Designing a minibinder against a bacterial calcium-binding protein

A phenylalanine on one of the target's helices is the landmark of this site, with a glycine-proline loop just after it and acidic side chains nearby. The target is a bacterial calcium-binding protein, or possibly one domain of it, and the binder is a helical miniprotein of 88 residues.

Target sequence: MAEIDDQDQRISAIFGGKIPDVTDESLETYLGYLKEHLALPCQMTGIEDFGWEEYYVFGPGDQKEYENLKKTRPSYRDKFHLVSFEDETDEGAGILVEVRRISDRRKFTIPLAELETTERKSQNYQLLDDYSVWFVNNR

Starting binder: MISIAEIMRLIDEMHFSIYRRYRNPDFLQKFEEMQEKAKEYAVARLEQFRSNPDGDDEEMREMFESFFERFEIKVFKLADRYNLPPVQ

Predicted starting complex, target first:
Amino acid sequence: MAEIDDQDQRISAIFGGKIPDVTDESLETYLGYLKEHLALPCQMTGIEDFGWEEYYVFGPGDQKEYENLKKTRPSYRDKFHLVSFEDETDEGAGILVEVRRISDRRKFTIPLAELETTERKSQNYQLLDDYSVWFVNNR
Amino acid sequence: MISIAEIMRLIDEMHFSIYRRYRNPDFLQKFEEMQEKAKEYAVARLEQFRSNPDGDDEEMREMFESFFERFEIKVFKLADRYNLPPVQ
């Protein structure tokens, strides 16, 4: 209850008042804010299975095929380091980030709203959770 | 055993529970899409199991218990993303 009210207040402050719908303009504002306040290094993982994984995690996909595909595709249980923010946002996916998988150093571009930090007590956790909630609820 | 009709009934029972618990229309639309996928995947898993001559009823039961558990987890994670509290 109080935590949700505090979250709205934090998001409202980013925009200097009313919480806007997600648009190219509001995404650019949020991107600038996150670039300024998100601390590096930031270790990340997927909030839930990525879209390509659903067929294997929830659906009937072959598990040997899944293990092979995970070698070259990002999986929600992988751990990543945030490398950089992409300059252009996408209205459908929001803020995009380049990440590097820790296990093999492969790079991927992933929507930030699909990621969370593994460091639950860091300031980054709140920053990223606030963004994800705003992005999902104001589209 | 478990028939396709019984699987569909169990998925529909979760539907009823969710509609009593949550009211956000965007969440409910996403849930209905997920429910339709769940029905398709359940049918596909049942067909895979029935084509395996080594499968038995206990293995099938365990597979569907895991399936429904995963479906429920996905639904509650979806609700968390929408910041939805449990319906009392």

Every structure and every effect on binding described here is computed, not measured. Each round mutates the parent, meaning the best design so far, and is judged against it.

Round 1. What happens with alanine in place of the binder's Tyr41, in helix 2? Prediction: the mutation is strongly deleterious. The tyrosine lies against the target's Glu54, Phe58, Gly59 and Pro60, and without it the binder finds no reliable placement. A methyl group presumably cannot cover the surface that the ring spans. The parent stays.

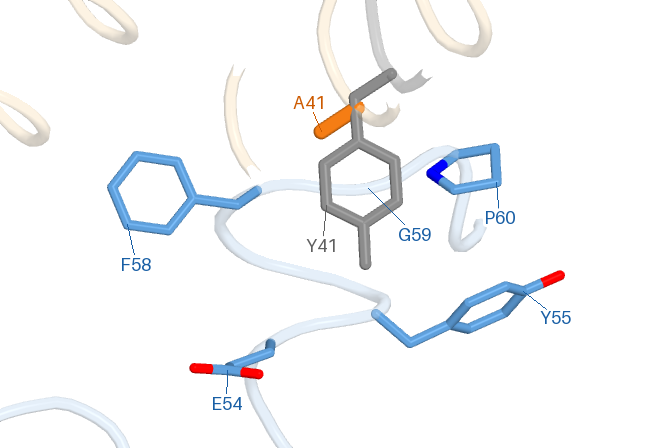
Alanine in place of Tyr41 near the target's Glu54, Tyr55, Phe58, Gly59 and Pro60, with the old side chain gray, the new one orange and target residues blue. Here and below, any dashes link polar atoms that lie close in one sampled model; the text follows the consensus of the predictions, so the two can differ.

Round 2. What follows from proline in place of Asp26 and glutamate in place of Ala44 in helix 2, with isoleucine for Glu65 and lysine for Arg70 in helix 3? Prediction: the set is highly advantageous and becomes the parent. Ala44 meets only the target's Pro60, whereas Glu44 also reaches Tyr55 and hydrogen-bonds to it. Lys70 keeps the arginine's bond to the target's Val57 backbone and its contact with Phe58. Pro26 grazes the target's Val136 and Asn137, while position 65 remains off the interface. The binder's Asn24 gains a hydrogen bond to the target's Asn137, though its Lys37 and Gln48 lose polar links. Glu44 is a plausible contributor, but no mutation is tested alone.

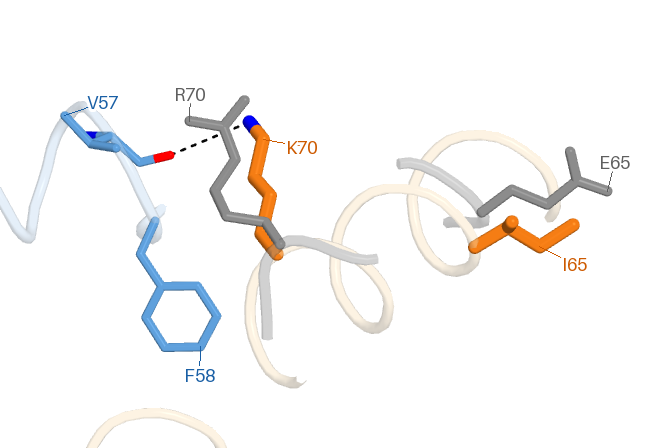
Lysine in place of Arg70 and isoleucine in place of Glu65, with the target's Val57 and Phe58.

Round 3. How does the binder fare with lysine in place of Glu44, leucine for Gln48, glutamine for Lys74 and methionine for Arg81? Prediction: they are severely damaging, and the parent stands. The binder sits differently, with positions 44 and 48 out of steady contact. In helix 3, Lys74 gives up salt bridges to the target's Asp49 and Glu54, and Arg81 its bridge to Glu48. Their neutral replacements lie against the target's stretch from Phe58 to Pro60 instead. Lost charge pairing may explain the shift.

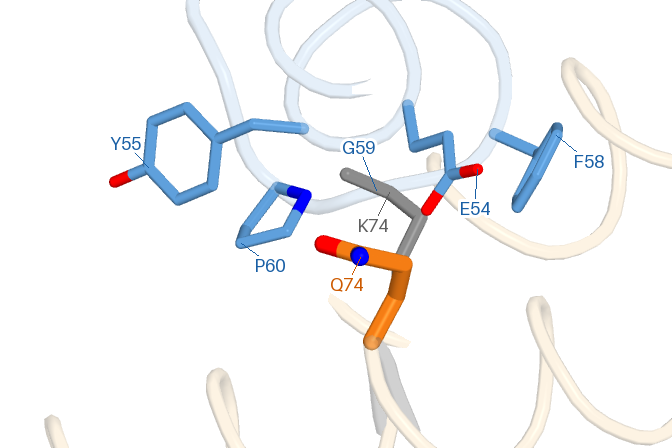
Glutamine in place of Lys74, with the parent overlaid on the new pose, near the target's Glu54, Tyr55 and Phe58.

Round 4. Does valine in place of the binder's Phe31, in helix 2, matter? Prediction: it is deleterious and is dropped. Neither side chain steadily touches the target, so direct contacts do not explain this. The binder's Asn24 loses its bond to the target's Asn137, and Lys74 its bridge to Glu54, perhaps because the larger ring supports the binder's own fold.

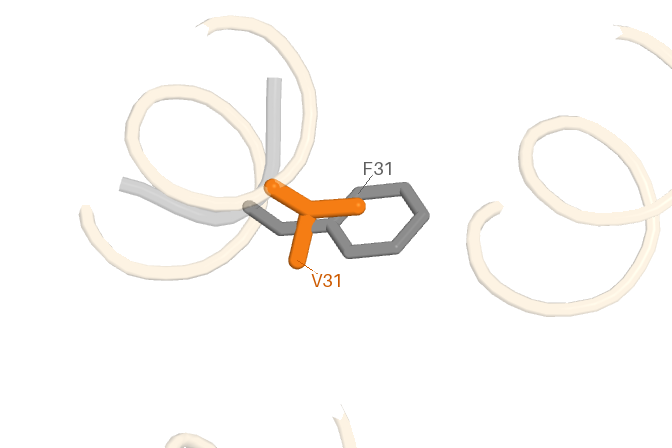
Valine in place of Phe31, with no target residue close enough to be drawn.

Round 5. What about phenylalanine in place of Asn83, in the binder's loop after helix 3? Prediction: the swap is damaging and is not kept. The asparagine hydrogen-bonds to the target's Gln7 and rests on Val133, while the ring only brushes Ile4. A small polar amide seems to suit this spot better than a bulky hydrophobic group.

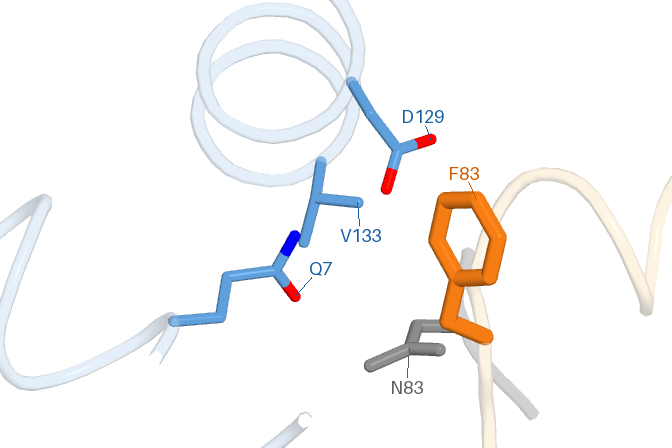
Phenylalanine in place of Asn83, near the target's Gln7, Asp129 and Val133.

Round 6. What comes of arginine in place of Tyr41, proline for Phe71, aspartate for Lys74 and arginine for Asn83? Prediction: a strongly deleterious result, with no dependable docking, leaves the parent in place. The binder loses two rings that lie on the target's Phe58, along with the amide that bonds to Gln7. Aspartate would face the target's acidic Asp49 and Glu54, and proline probably disturbs helix 3. The blame cannot be divided.

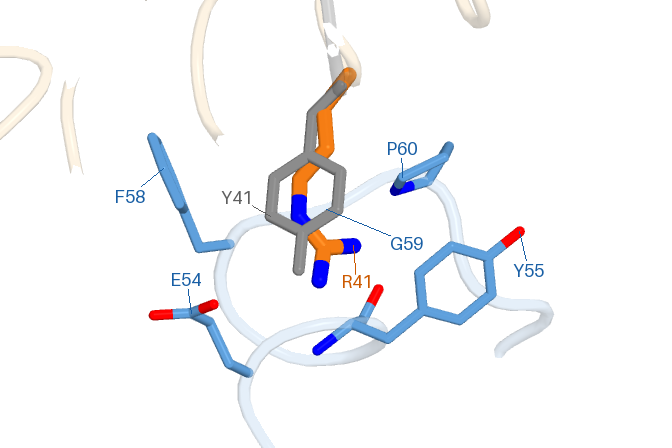
Arginine in place of Tyr41, overlaid on the parent's pose, near the target's Glu54, Phe58 and Pro60.

Round 7. Suppose tyrosine stands in place of Asn24, valine of Phe67, glutamine of Arg81 and methionine of Tyr82? Prediction: this is very damaging and is discarded, its position on the target being uncertain. In the parent, Asn24 bonds to the target's Asn137, Phe67 touches Phe58, Arg81 pairs with Glu48 and bonds to the Ala113 backbone, and Tyr82 covers Val136. Weakening these scattered supports together may be too much.

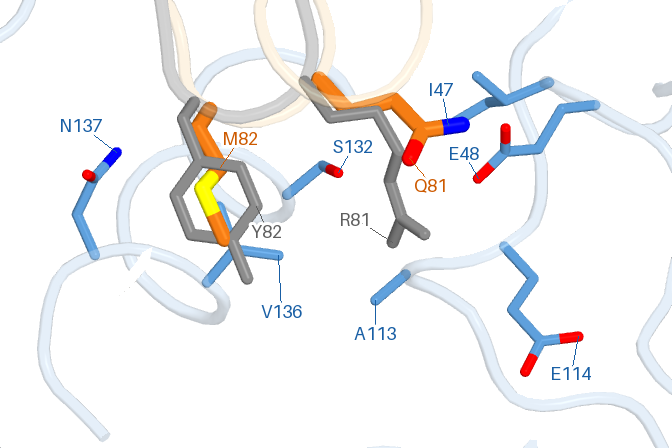
Glutamine in place of Arg81 and methionine in place of Tyr82, overlaid on the parent's pose, near the target's Ile47, Glu48, Val136 and Asn137.

Round 8. What does asparagine in place of the binder's Lys74 do alone? Prediction: it is severely deleterious, giving no trustworthy complex, and the parent remains. Lysine lays its hydrocarbon stem against the target's Phe58 and offers its charge to Asp49 and Glu54. Asparagine is shorter and neutral, so it likely does neither job. This fits the results with glutamine and aspartate here.

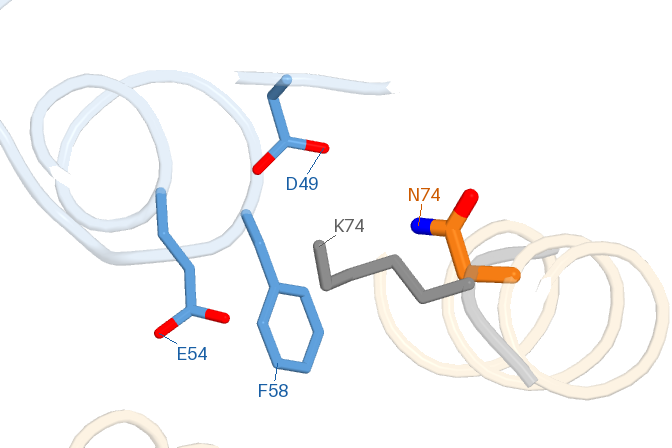
Asparagine in place of Lys74, overlaid on the parent's pose, near the target's Asp49, Glu54 and Phe58.

Round 9. And isoleucine in place of Tyr82, at the end of the binder's helix 3? Prediction: the mutation is highly damaging and is set aside. Tyrosine rests on the target's Val136 and bonds through its own backbone to Asn137. Isoleucine merely touches Asn137, and the binder's Asn24 also loses its bond there, although Lys37 regains a salt bridge to the target's Glu54. Hydrophobicity alone apparently cannot replace the ring's shape and reach.

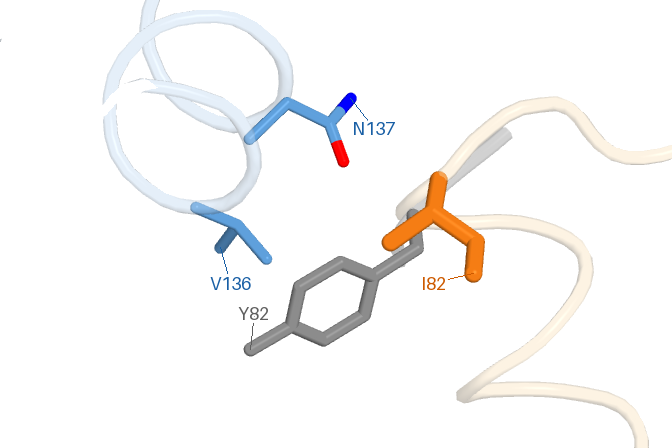
Isoleucine in place of Tyr82, beside the target's Val136 and Asn137.

Round 10. What is the effect of leucine in place of Ala38, alanine for Arg45 and arginine for Lys77? Prediction: together they are deleterious, so the parent continues. Ala38 sits against the target's Phe58, but leucine hardly meets it, and the binder's Phe67 loses that ring too, which suggests crowding. Shortening Arg45 removes hydrogen bonds to the target's Phe58 and Gly59 backbone and most contact with Pro60. Position 77 trades a faint touch on the target's Glu48 for one on Tyr76.

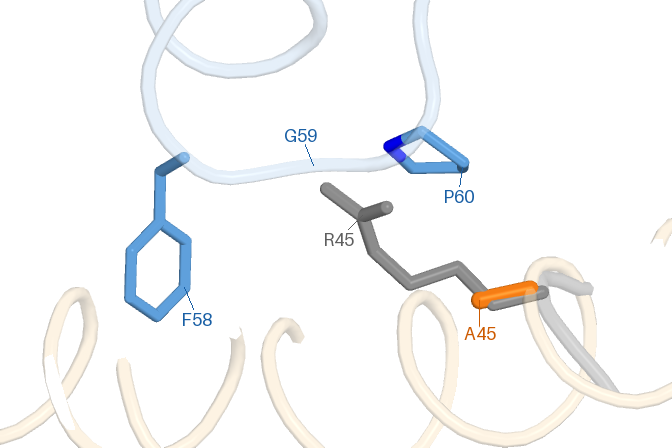
Alanine in place of Arg45, near the target's Phe58, Gly59 and Pro60.

Round 11. How about histidine in place of Tyr41, methionine for Phe67, leucine for Lys70 and glutamate for Lys74? Prediction: the combination is strongly damaging and is rejected, with no credible binding arrangement. All four original side chains touch the target's Phe58. Leucine cannot supply Lys70's hydrogen bond to the Val57 backbone, and Glu74 would probably repel the target's nearby acids.

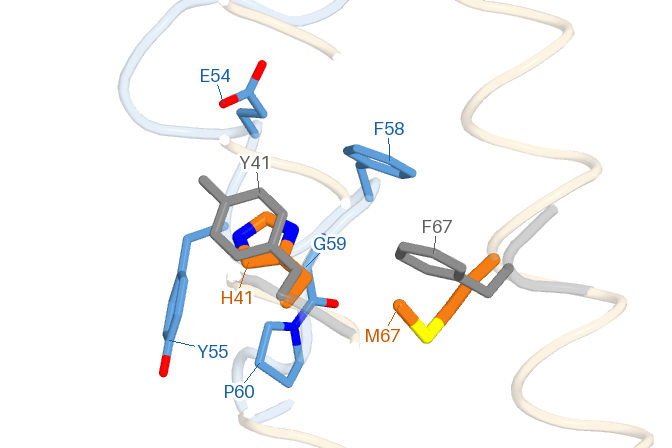
Histidine in place of Tyr41 and methionine in place of Phe67, overlaid on the parent's pose, near the target's Tyr55, Phe58 and Pro60.

Round 12. What results from tyrosine in place of Phe67, serine for Lys77 and leucine for Tyr82? Prediction: these are very deleterious and go no further, leaving the binder's location unresolved. Lys77 only skims the target's Glu48 in the parent. Losing Tyr82 from the target's Val136 is a likelier cause, given round 9, though an added hydroxyl near the target's Phe58 could also contribute.

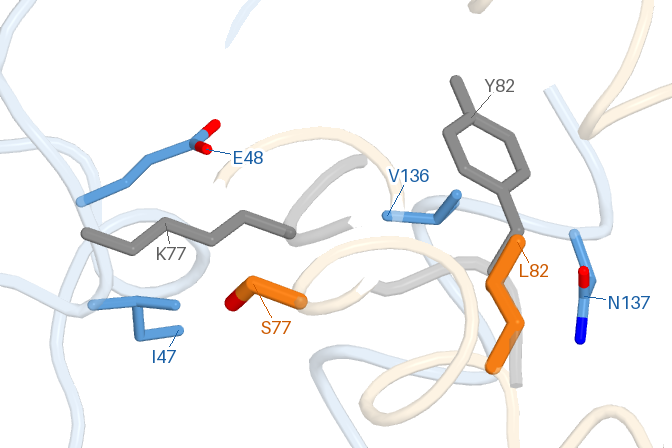
Leucine in place of Tyr82 and serine in place of Lys77, with the target's Ile47, Glu48, Val136 and Asn137.

Round 13. What happens with proline in place of the binder's Tyr41? Prediction: severe damage results, with no convincing fit, and the parent is unchanged. Here the tyrosine hydrogen-bonds to the target's Glu54 and covers Tyr55 and Phe58 through Pro60. Proline may kink helix 2, but alanine suits helices and fares very badly too, so the missing tyrosine side chain is the simpler explanation.

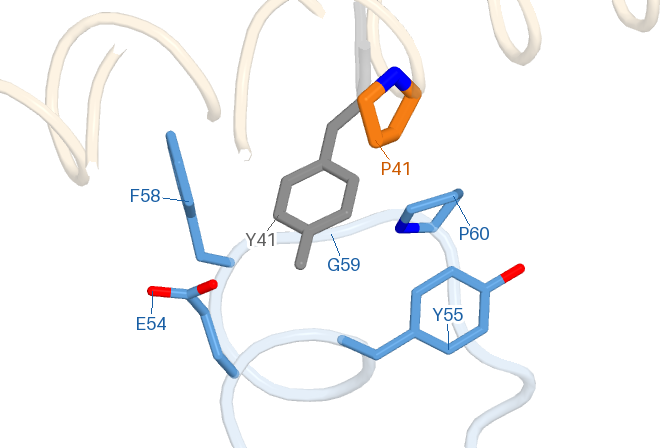
Proline in place of Tyr41, overlaid on the parent's pose, near the target's Glu54, Tyr55, Phe58 and Pro60.

Round 14. What follows from leucine in place of Met34 and glycine for Glu40 in helix 2, with leucine for Phe67 in helix 3? Prediction: the trio is beneficial and becomes the parent. Leu67 keeps contact with the target's Phe58, and Leu34 newly reaches it, while position 40 stays clear of the target. The binder's Lys37 now pairs with the target's Glu54, as Lys74 trades that partner for Glu48. A closer fit around Phe58 may help, but the mutations share the credit.

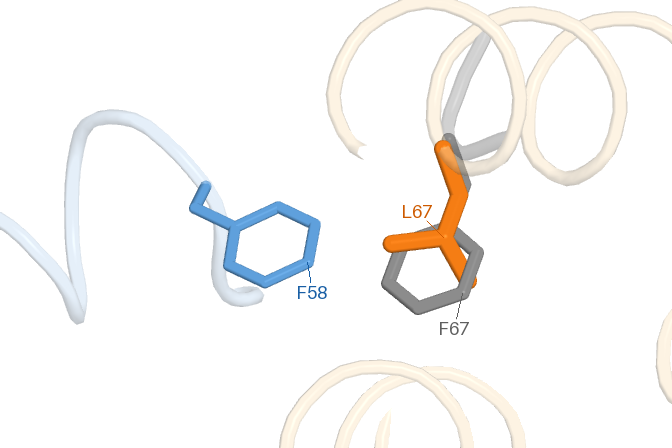
Leucine in place of Phe67, beside the target's Phe58.

Round 15. What about glutamine in place of Leu78, in the binder's helix 3? Prediction: it is advantageous and is carried forward. Leucine makes no steady target contact, whereas glutamine hydrogen-bonds to the target's Glu48, so a polar donor appears to suit this acidic edge. The binder's Lys74 recovers its bridge to the target's Glu54, and Lys77 settles on Ile47. The gain comes despite Leu34 leaving Phe58 and Tyr41 losing its hydrogen bond to Glu54.

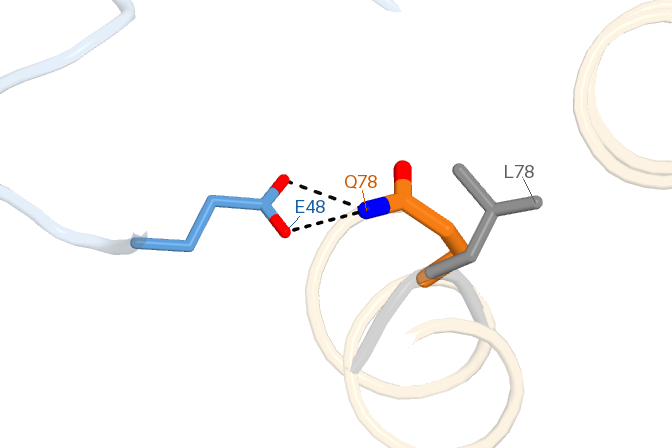
Glutamine in place of Leu78, beside the target's Glu48.

Round 16. How does the binder take aspartate in place of Glu6, isoleucine for Arg45 and lysine for Pro85? Prediction: the set is neutral, and the parent is retained. Ile45 forfeits the hydrogen bond to the target's Gly59 backbone but still lies on Pro60. Position 6, in helix 1, stays off the interface, and Lys85, in the tail, picks up contact with the target's Ile4.

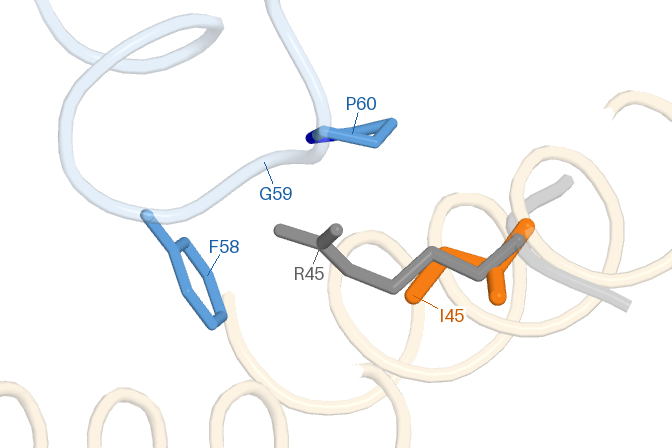
Isoleucine in place of Arg45, near the target's Phe58, Gly59 and Pro60.

Round 17. And lysine in place of Arg21, arginine for Lys37, isoleucine for Arg45 and aspartate for Arg61? Prediction: they are tolerated without gain and are not adopted. Arg37 preserves the salt bridge to the target's Glu54, and positions 21 and 61 make no steady contact before or after. The binder's Tyr41 regains its bond to Glu54 as Lys74 loses its bridge there. Ile45 again covers the target's Pro60, suggesting that this packing matters more than the arginine's hydrogen bond.

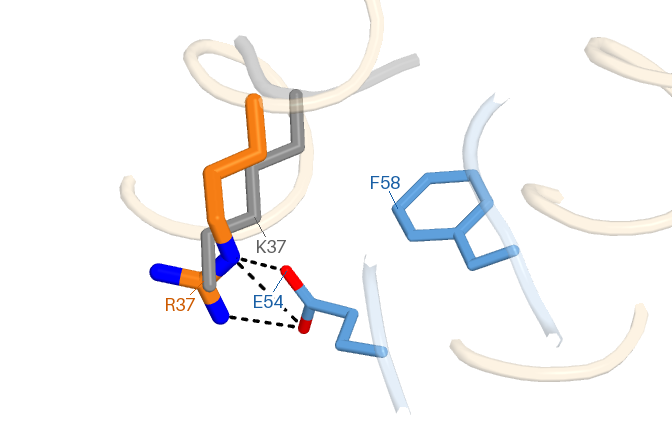
Arginine in place of Lys37, near the target's Glu54 and Phe58.

The best design is the one from round 15, which carries the mutations of rounds 2, 14 and 15. It is predicted to be far better than the start, with a confidently modelled interface.

Final binder: MISIAEIMRLIDEMHFSIYRRYRNPPFLQKFEELQEKAKGYAVERLEQFRSNPDGDDEEMREMFISLFEKFEIKVFKQADRYNLPPVQ

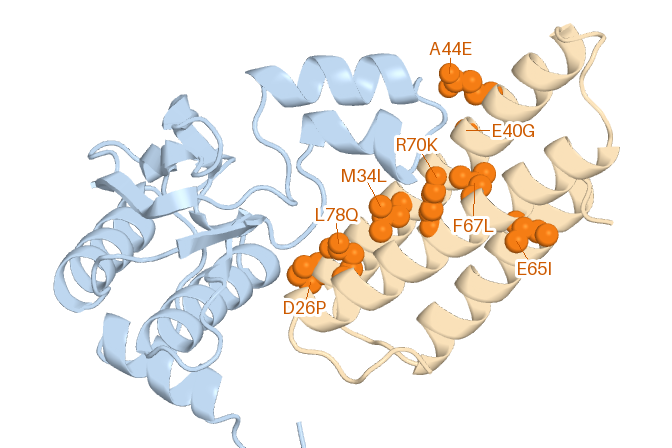
The final complex, with the target pale blue, the binder pale orange and side chains that differ from the start as orange spheres.

The predictions favor a binder that surrounds the target's Phe58, here with Ala38, Tyr41, Leu67, Phe71 and the stems of Lys70 and Lys74. Tyr41 also extends over the target's Tyr55 and Pro60, helped by Glu44 and a sizeable side chain at 45, either arginine or isoleucine. For the target's acidic Glu48, Asp49 and Glu54, they favor positive charges and hydrogen-bond donors: Lys74 above all, with Gln78, Arg81 and lysine or arginine at 37. At the far end, they favor Tyr82 on the target's Val136 and the amides of Asn83 and Asn24 facing Gln7 and Asn137.

They disfavor replacing the tyrosines at binder positions 41 and 82, removing or reversing the charge at 74, putting a bulky hydrophobic group at 83, and shrinking Phe31, even though it makes no steady contact with the target.